# Design review of a minibinder for an HU family DNA-binding protein

The target was an HU family DNA-binding protein from the Bacteroidota/Chlorobiota group.

Target sequence: MSQEELINMISERAGISKQTVRDIIGTFAEVWSEEILLQGELDLDTIGEFLIEHRPGRKAMNTETKEVFLIPPKDYLSFTPSRELIEWSNKPA

Starting binder sequence: GRLTWDEFERLVDRADPGLSPEQKEKLKDFMKEFQELAVRAFVARGPASSREEILRQVRESVEEGSARLLEILRRRQ

Structure prediction before any mutation:
């Protein structure tokens, strides 16, 4: 399990107990999902923002039959990266 | 909601109040790298629009981010 191996390595290199590292990684995963689901948004410092967006209904056409149909409105999750994340990913190694 | 590094440090202090500033700084650095990789993995999986999809995609992204960081740390030796 990669997560347990990561926990072990961070624990060793930072000199922090495995349980503390496990708790912190687990808390991040919990906050990530719960804040999006409960609040509709999560801003992760230096990473970016997750937001539930409302997509309005629209008309579309089946290209094979030429039939017009309605796409209903829908909520969906989007992510907007921070400037810091974009700059970090563009830096040479 | 918002998870700043100040809020994150308070979570760390609650989990283990005895950590030194050096230990917390190292943990913060590892967690920044982990978060970036996990979020990248999440975005690469495409849109998620249901509770079940979001939960599954977070879990899968955490696992992939963990595997990627582990590879990096092993090479960094």
């Amino acid at each position: 399990m990669s997560q347990e191996e990561l926990i072990n390595m961070i624990s060793e290199r930072a000199g922090i107990s495995k349980q503390t590292v496990r708790d912190i990684i687990g808390t991040f995963a919990e906050v990530w999902s719960e804040e999006i689901l409960l609040q509709g948004e999560l801003d992760l410092d230096t990473i970016g923002e997750f937001l539930i967006e409302h997509r309005p209904g629209r008309k579309a056409m089946n290209t094979e039959t030429k039939e017009v149909f309605l796409i209903p409105p829908k909520d969906y999750l989007s992510f907007t990266p921070s400037r810091e994340l974009i700059e970090w990913s563009n830096k040479p190694a | 909601g918002r998870l700043t590094w100040d809020e994150f440090e308070r979570l760390v202090d609650r989990a283990d109040p005895g950590l030194s500033p050096e230990q917390k700084e190292k943990l913060k650095d590892f967690m920044k790298e982990f978060q970036e990789l996990a979020v990248r993995a999440f975005v690469a999986r495409g849109p998620a629009s249901s509770r079940e999809e979001i939960l599954r995609q977070v879990r899968e992204s955490v696992e992939e981010g963990s595997a990627r960081l582990l590879e990096i740390l092993r090479r960094r030796q």

Every structure and effect described here was predicted by computation, and none was measured.

1. In comparison to the running best, still the starting design, the binder carrying V39S/V58E/A67I/Q77L showed a large predicted loss of affinity. Binder Val39 had rested against target Trp32, Ile47, Phe50 and Phe79, and binder Val58 against target Trp32 and Ser33. Putting a hydroxyl and a charge on this largely nonpolar surface was probably costly, but the variant had no reliable pose to inspect.

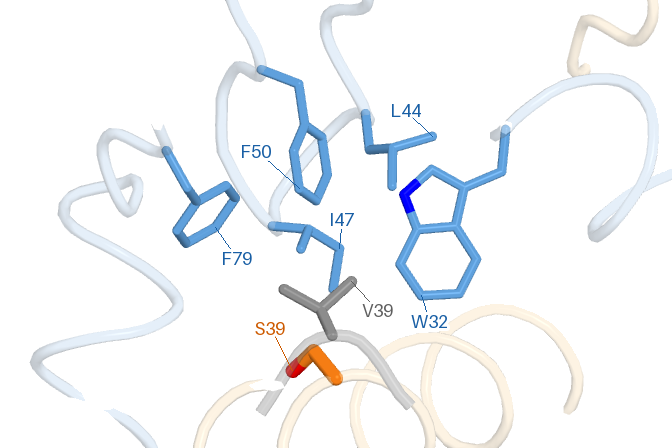
V39S laid onto the earlier pose, with the old side chain gray, the new one orange, and target Trp32, Leu44, Ile47, Phe50 and Phe79 blue. Only one of the repeated predictions is pictured each time, with dashes for its possible hydrogen bonds; the description keeps to bonds found in a majority of the models.

2. Predicted binding after G1K/F34K/I54Y deteriorated sharply. Binder Phe34 had packed against target Leu6, Ile25 and Phe28, and binder Ile54 against target Ile36, Leu37 and Leu77. The variant docked differently, with its Lys34 on target Ile47, its Tyr54 hydrogen-bonded to target Thr27, and the backbone pairing at its first residue gone. A lysine amid hydrophobic residues may have upset the original arrangement.

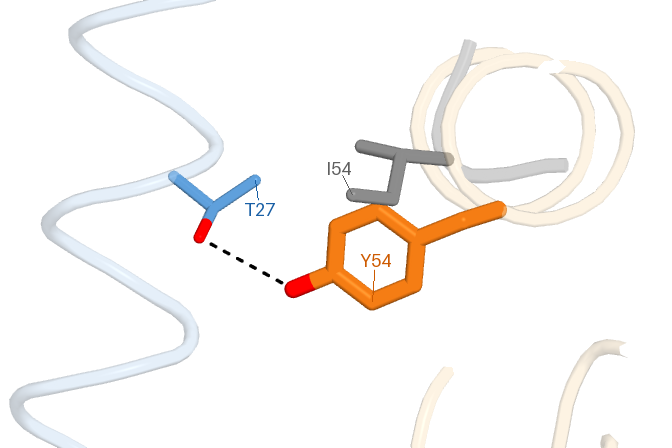
I54Y beside target Thr27, with the old binder laid onto the new pose.

3. The E36D/R51K/Q77T variant was expected to bind more weakly than the running best. Binder Glu36 had reached target Leu85 and Trp88, whereas the shorter aspartate reached only Trp88. Binder Lys51 stayed on target Leu37, and Thr77, like the glutamine before it, only grazed target Arg13. Shorter reach at position 36 may have mattered, although binder Gly1 also lost its backbone bond to target Glu41.

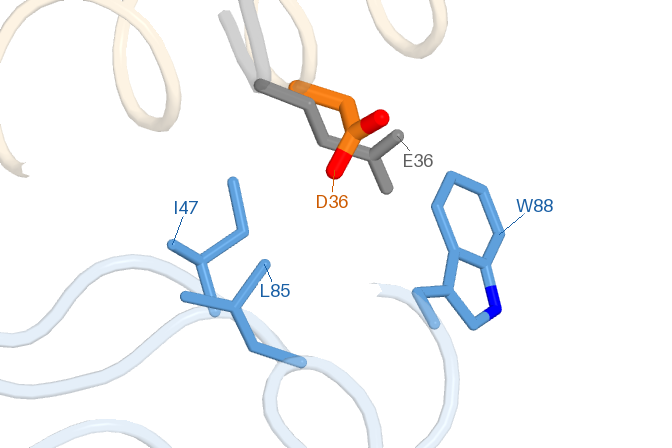
E36D with target Ile47, Leu85 and Trp88.

4. The short version for G1Y/F30A/E36R/L69K: likely no change in predicted binding. Binder Tyr1 added packing on target Val31, Glu35 and Leu42. Binder Arg36 hydrogen-bonded to target Thr46 and added contact with Ile47, while its neighbors Leu37 and Arg40 met target Trp88. These gains may have been offset by losses, since binder Ala30 fell short of target Arg13 and binder Arg2 lost its salt bridge to target Asp43.

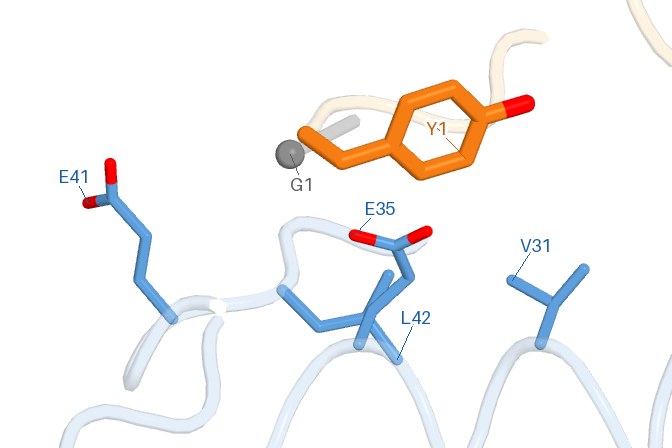
G1Y with target Val31, Glu35, Glu41 and Leu42.

5. Against the running best, the binder carrying A15W/A48M/R51I showed a predicted loss of affinity. Binder Trp15 covered target Asp23, Ile24 and Thr27 where alanine had made little contact, but neighboring Asp16 stopped packing on target Thr20. Binder Met48 lost the backbone bond that alanine had made to target Leu77, while Ile51 remained on target Leu37. The added bulk apparently did not make up for disturbing the binder's loops.

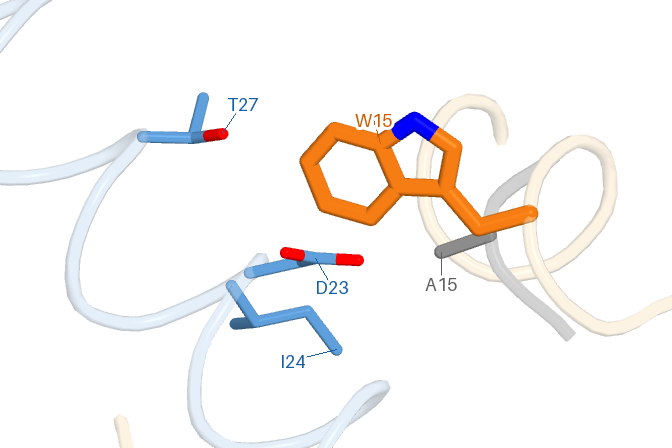
A15W with target Asp23, Ile24 and Thr27.

6. Modelled binding after E36K/S66A improved, and this design became the running best. Binder Lys36 kept target Leu85 and Trp88 and added Ile47. As with arginine at this position, binder Leu37 and Arg40 settled against target Trp88. Binder Ala66 touched the same target residues as serine had, Ser2, Gln3 and Leu6. Lysine's long stem and alanine's preference for helices could each have helped.

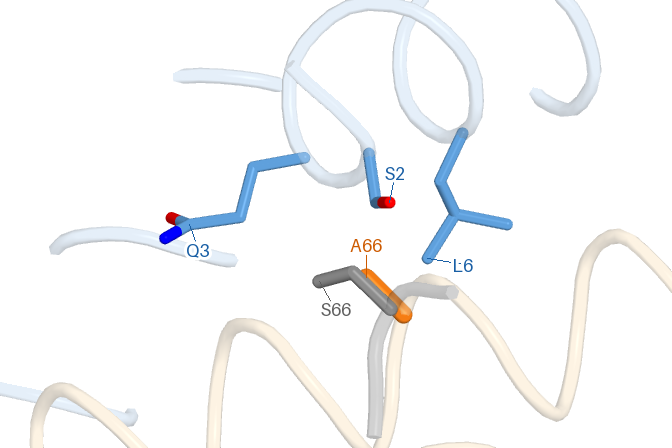
S66A with target Ser2, Gln3 and Leu6.

7. The L11H/D16F/R74Y variant was expected to bind far more weakly than the running best. The swaps removed the hydrogen bond from binder Asp16 to target Thr20 and the salt bridge from binder Arg74 to target Glu5. They also put a polar ring where binder Leu11 had leaned on target Thr27. With no trustworthy pose for the variant, the causes could not be separated.

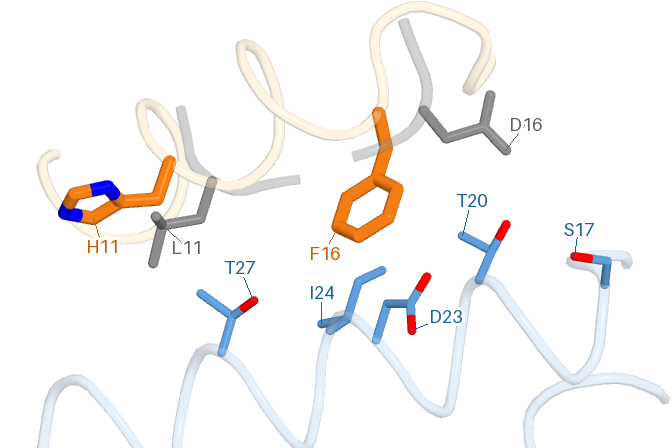
D16F/L11H with target Ser17, Thr20, Asp23, Ile24 and Thr27.

8. The short version for R2E/F30Q/R51S/L73R: much worse predicted binding. Binder Glu2 sat close to target Asp43, and binder Arg73 close to target Arg13, so like charges faced each other at both sites. Repulsion was a plausible cause. Packing thinned too, as binder Gln30 lacked the phenylalanine's contact with target Arg13 and binder Ser51 hardly reached target Leu37.

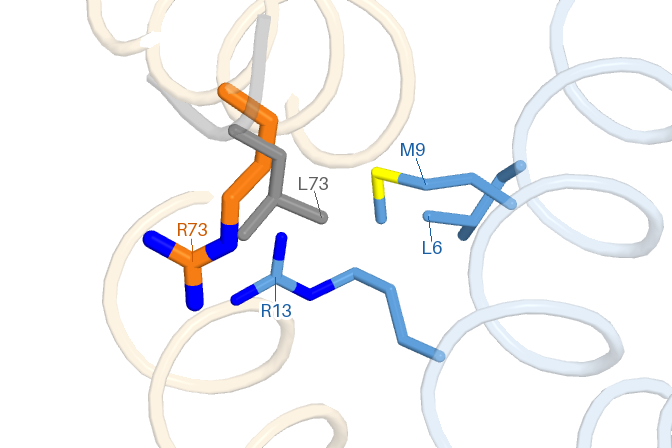
L73R with target Leu6, Met9 and Arg13.

9. Relative to the running best, the binder carrying Q23V/R74Y showed a computed loss of affinity. Binder Gln23 had hydrogen-bonded to the backbone of target Gly15 and packed on Ile16, and valine did neither. Binder Tyr74 gave up the salt bridge to target Glu5 and lay on Met9 and Arg13 instead. This new packing seemed a poor trade for the polar links, and binder Leu19 also slipped off target Ile16.

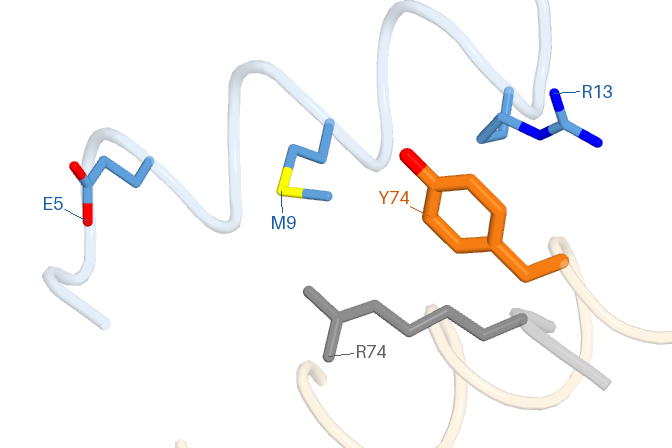
R74Y with target Glu5, Met9 and Arg13.

10. Predicted binding after G1Y/F30M/M31W deteriorated greatly. Binder Tyr1 packed on target Glu35 and Leu42, and binder Met30 retained target Ile10 and Arg13. Binder Trp31 met target Ile24, Ile25 and Phe28 as methionine had, but nearby Phe34 lost target Ile25. Because design 4 had tolerated G1Y and a smaller residue at position 30, crowding by tryptophan was the likeliest explanation, though an untested one.

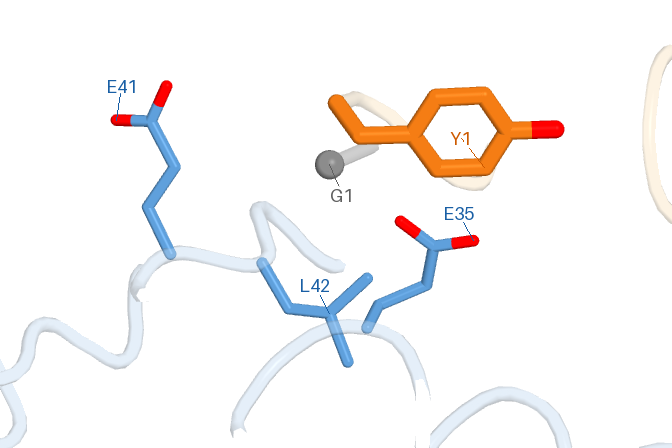
G1Y with target Glu35, Glu41 and Leu42.

11. The W5G/L11V/V58A variant was expected to bind much more weakly than the running best. Glycine removed nearly all the contact between binder Trp5 and target Asp45, while binder Val11 stayed on target Thr27. Binder Ala58 kept target Trp32 but lost Ser33, and binder Ala38 and Ile54 came away from target Trp32 and Ile36, respectively. Smaller side chains probably left the interface, and perhaps the binder's core, underfilled.

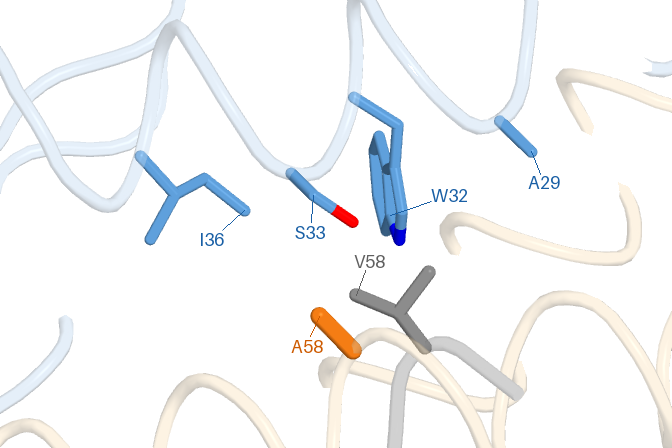
V58A with target Ala29, Trp32, Ser33 and Ile36.

12. The short version for L11F/D16G/V39T/R51D: far worse predicted binding. Binder Thr39 kept target Ile47 and Phe79 but lost Trp32 and Phe50. Threonine is about the size of valine, so its polarity was the suspected problem, in keeping with serine in design 1. Binder Gly16 also gave up the hydrogen bond to target Thr20, while binder Phe11 and Asp51 retained their partners, target Thr27 and Leu37.

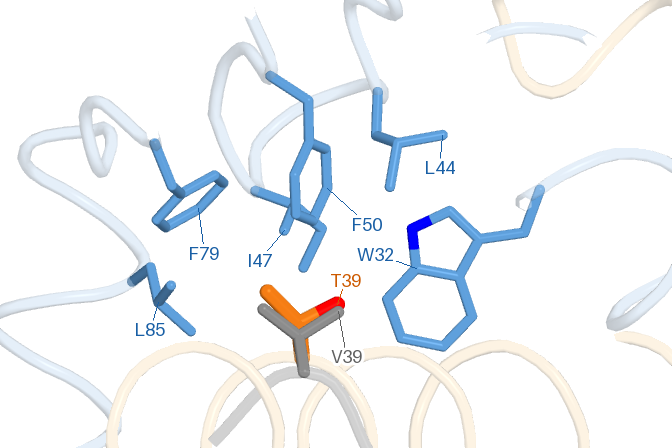
V39T with target Trp32, Leu44, Ile47, Phe50, Phe79 and Leu85.

13. In comparison to the running best, the binder carrying Q35M/V58I/L70A showed a predicted gain in affinity, and it took over that role. Binder Met35 touched target Phe28 and Ile47, a greasy pair that probably suited it better than glutamine. Binder Ile58 offered more bulk to target Trp32 and Ser33. Binder Ala70 lost target Ser2, Leu6 and Met9, keeping only Glu5, but binder Arg74 regained contact with Met9. No swap could be credited alone.

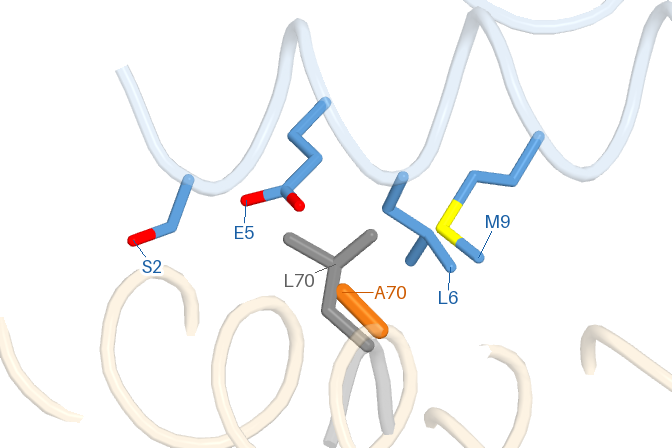
L70A with target Ser2, Glu5, Leu6 and Met9.

14. Modelled binding after D29A/K32L/V43L remained comparable, and the swaps were not kept. Binder position 29 stayed clear of the target, and binder Leu43 met target Phe79 as valine had. Binder Leu32 reached target Thr46 and Ile47, where lysine had made no lasting contact, and binder Arg2 formed a salt bridge with target Asp43. The contacts did not explain why these additions brought no benefit.

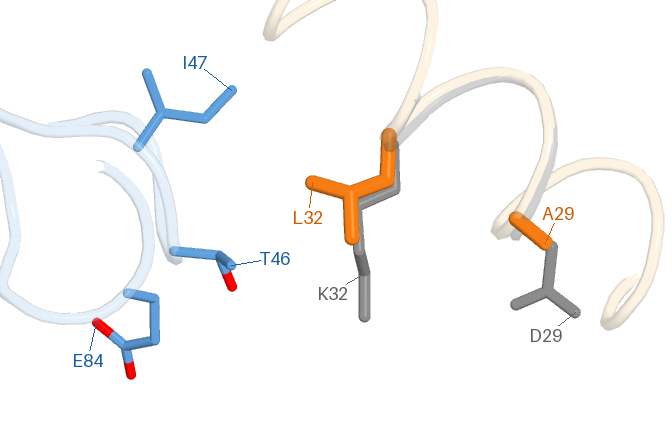
K32L/D29A with target Thr46, Ile47 and Glu84.

15. The L3W/I58V/E63K/A66S variant was expected to bind on par with the running best, which stayed in place. Binder Trp3 preserved the backbone bonds to target Asp43 and Asp45 and extended onto Phe28 and Val31. Binder Lys63 lost the glutamate's hydrogen bonds to target Ser2 and Gln3, while positions 58 and 66 returned to their starting residues. The larger ring may have compensated, or those other swaps may have mattered little.

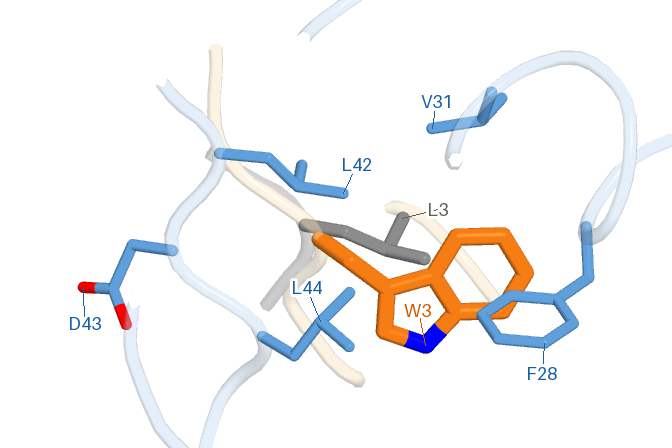
L3W with target Phe28, Val31, Leu42, Asp43 and Leu44.

16. The short version for K26M/K36L/S49P: worse predicted binding. In the running best, binder Lys36 had formed a salt bridge with target Glu84. Leucine packed on target Ile47 and Trp88 but lost both that bridge and Leu85, suggesting that length and positive charge were useful here. Binder Met26 stayed on target Ala14, and binder Pro49 lost only faint contact with target Lys74, Asp75 and Tyr76.

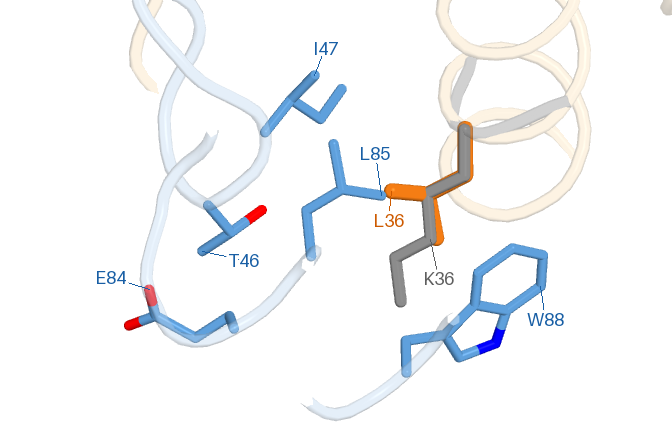
K36L with target Thr46, Ile47, Glu84, Leu85 and Trp88.

17. Against the running best, the binder carrying L3F/F30Y/K32L/A48P showed a computed gain in affinity and was carried forward. Binder Phe3 and Tyr30 kept their predecessors' contacts, on target Asp43 to Asp45 and on target Ile10 and Arg13, respectively. Binder Leu32 again found target Thr46 and Ile47, Pro48 closed onto target Leu77, and Arg51 hydrogen-bonded to the backbone of target Leu37. Proline may have steadied its loop, while design 14 suggested that K32L was not enough alone.

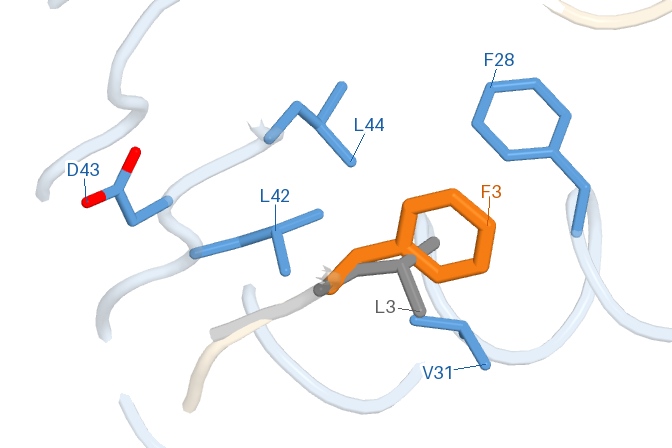
L3F with target Phe28, Val31, Leu42, Asp43 and Leu44.

18. Predicted binding after K26E/M35F/F42I/A70V deteriorated sharply. Binder Phe35 added contact with target Trp32, but neighboring Phe34 lost target Phe28 and Leu32 lost target Thr46, which suggested crowding. Binder Ile42 could not reach target Leu77 as phenylalanine had. Binder Glu26 remained on target Ala14, and binder Val70 added target Leu6 and Met9, evidently without making up the deficit.

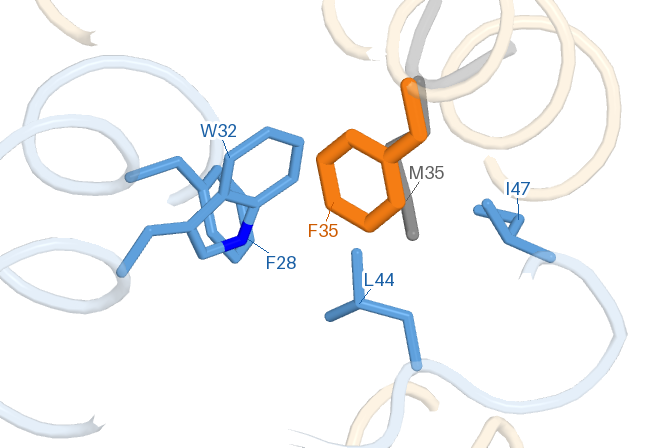
M35F with target Phe28, Trp32, Leu44 and Ile47.

Design 17 was the best overall. It carried L3F/F30Y/K32L/Q35M/E36K/A48P/V58I/S66A/L70A and was predicted, with a confident interface, to bind far better than the starting design.

Final binder sequence: GRFTWDEFERLVDRADPGLSPEQKEKLKDYMLEFMKLAVRAFVARGPPSSREEILRQIRESVEEGAARLAEILRRRQ

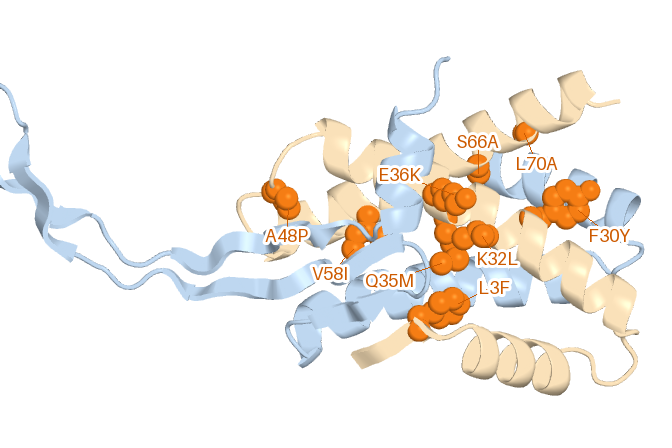
The final complex, with the target pale blue, the binder pale orange, and side chains that differ from the start as orange spheres.

Because swaps always came in groups, preferences at single positions remained inferences. The predictions favored a well-filled hydrophobic center, with binder Val39 and Phe42 against target Trp32 and Phe50, and valine or isoleucine at binder position 58 against Trp32. Beside it, binder Met31, Phe34 and Met35 covered target Phe28 and its neighbors, where flexible methionines appeared to fit better than large rings.

At the edges, the predictions favored backbone pairing of the binder's first strand with target Glu41, Asp43 and Asp45, and a long, positive side chain at binder position 36 near target Glu84 and Trp88. They also favored keeping the polar links from binder Asp16 to target Thr20, binder Gln23 to target Gly15, and binder Arg74 to target Glu5. Every design that replaced binder Trp5, Leu11 or Arg51 fared worse, whereas a large aromatic was accepted at binder position 3 and alanine at 66 and 70.

The predictions argued against polar or charged residues at binder positions 34, 39 and 58, against shrinking the central hydrophobic side chains, and against like charges facing target Asp43 or Arg13. Extra bulk also looked unhelpful wherever neighboring binder residues lost their own hold on the target.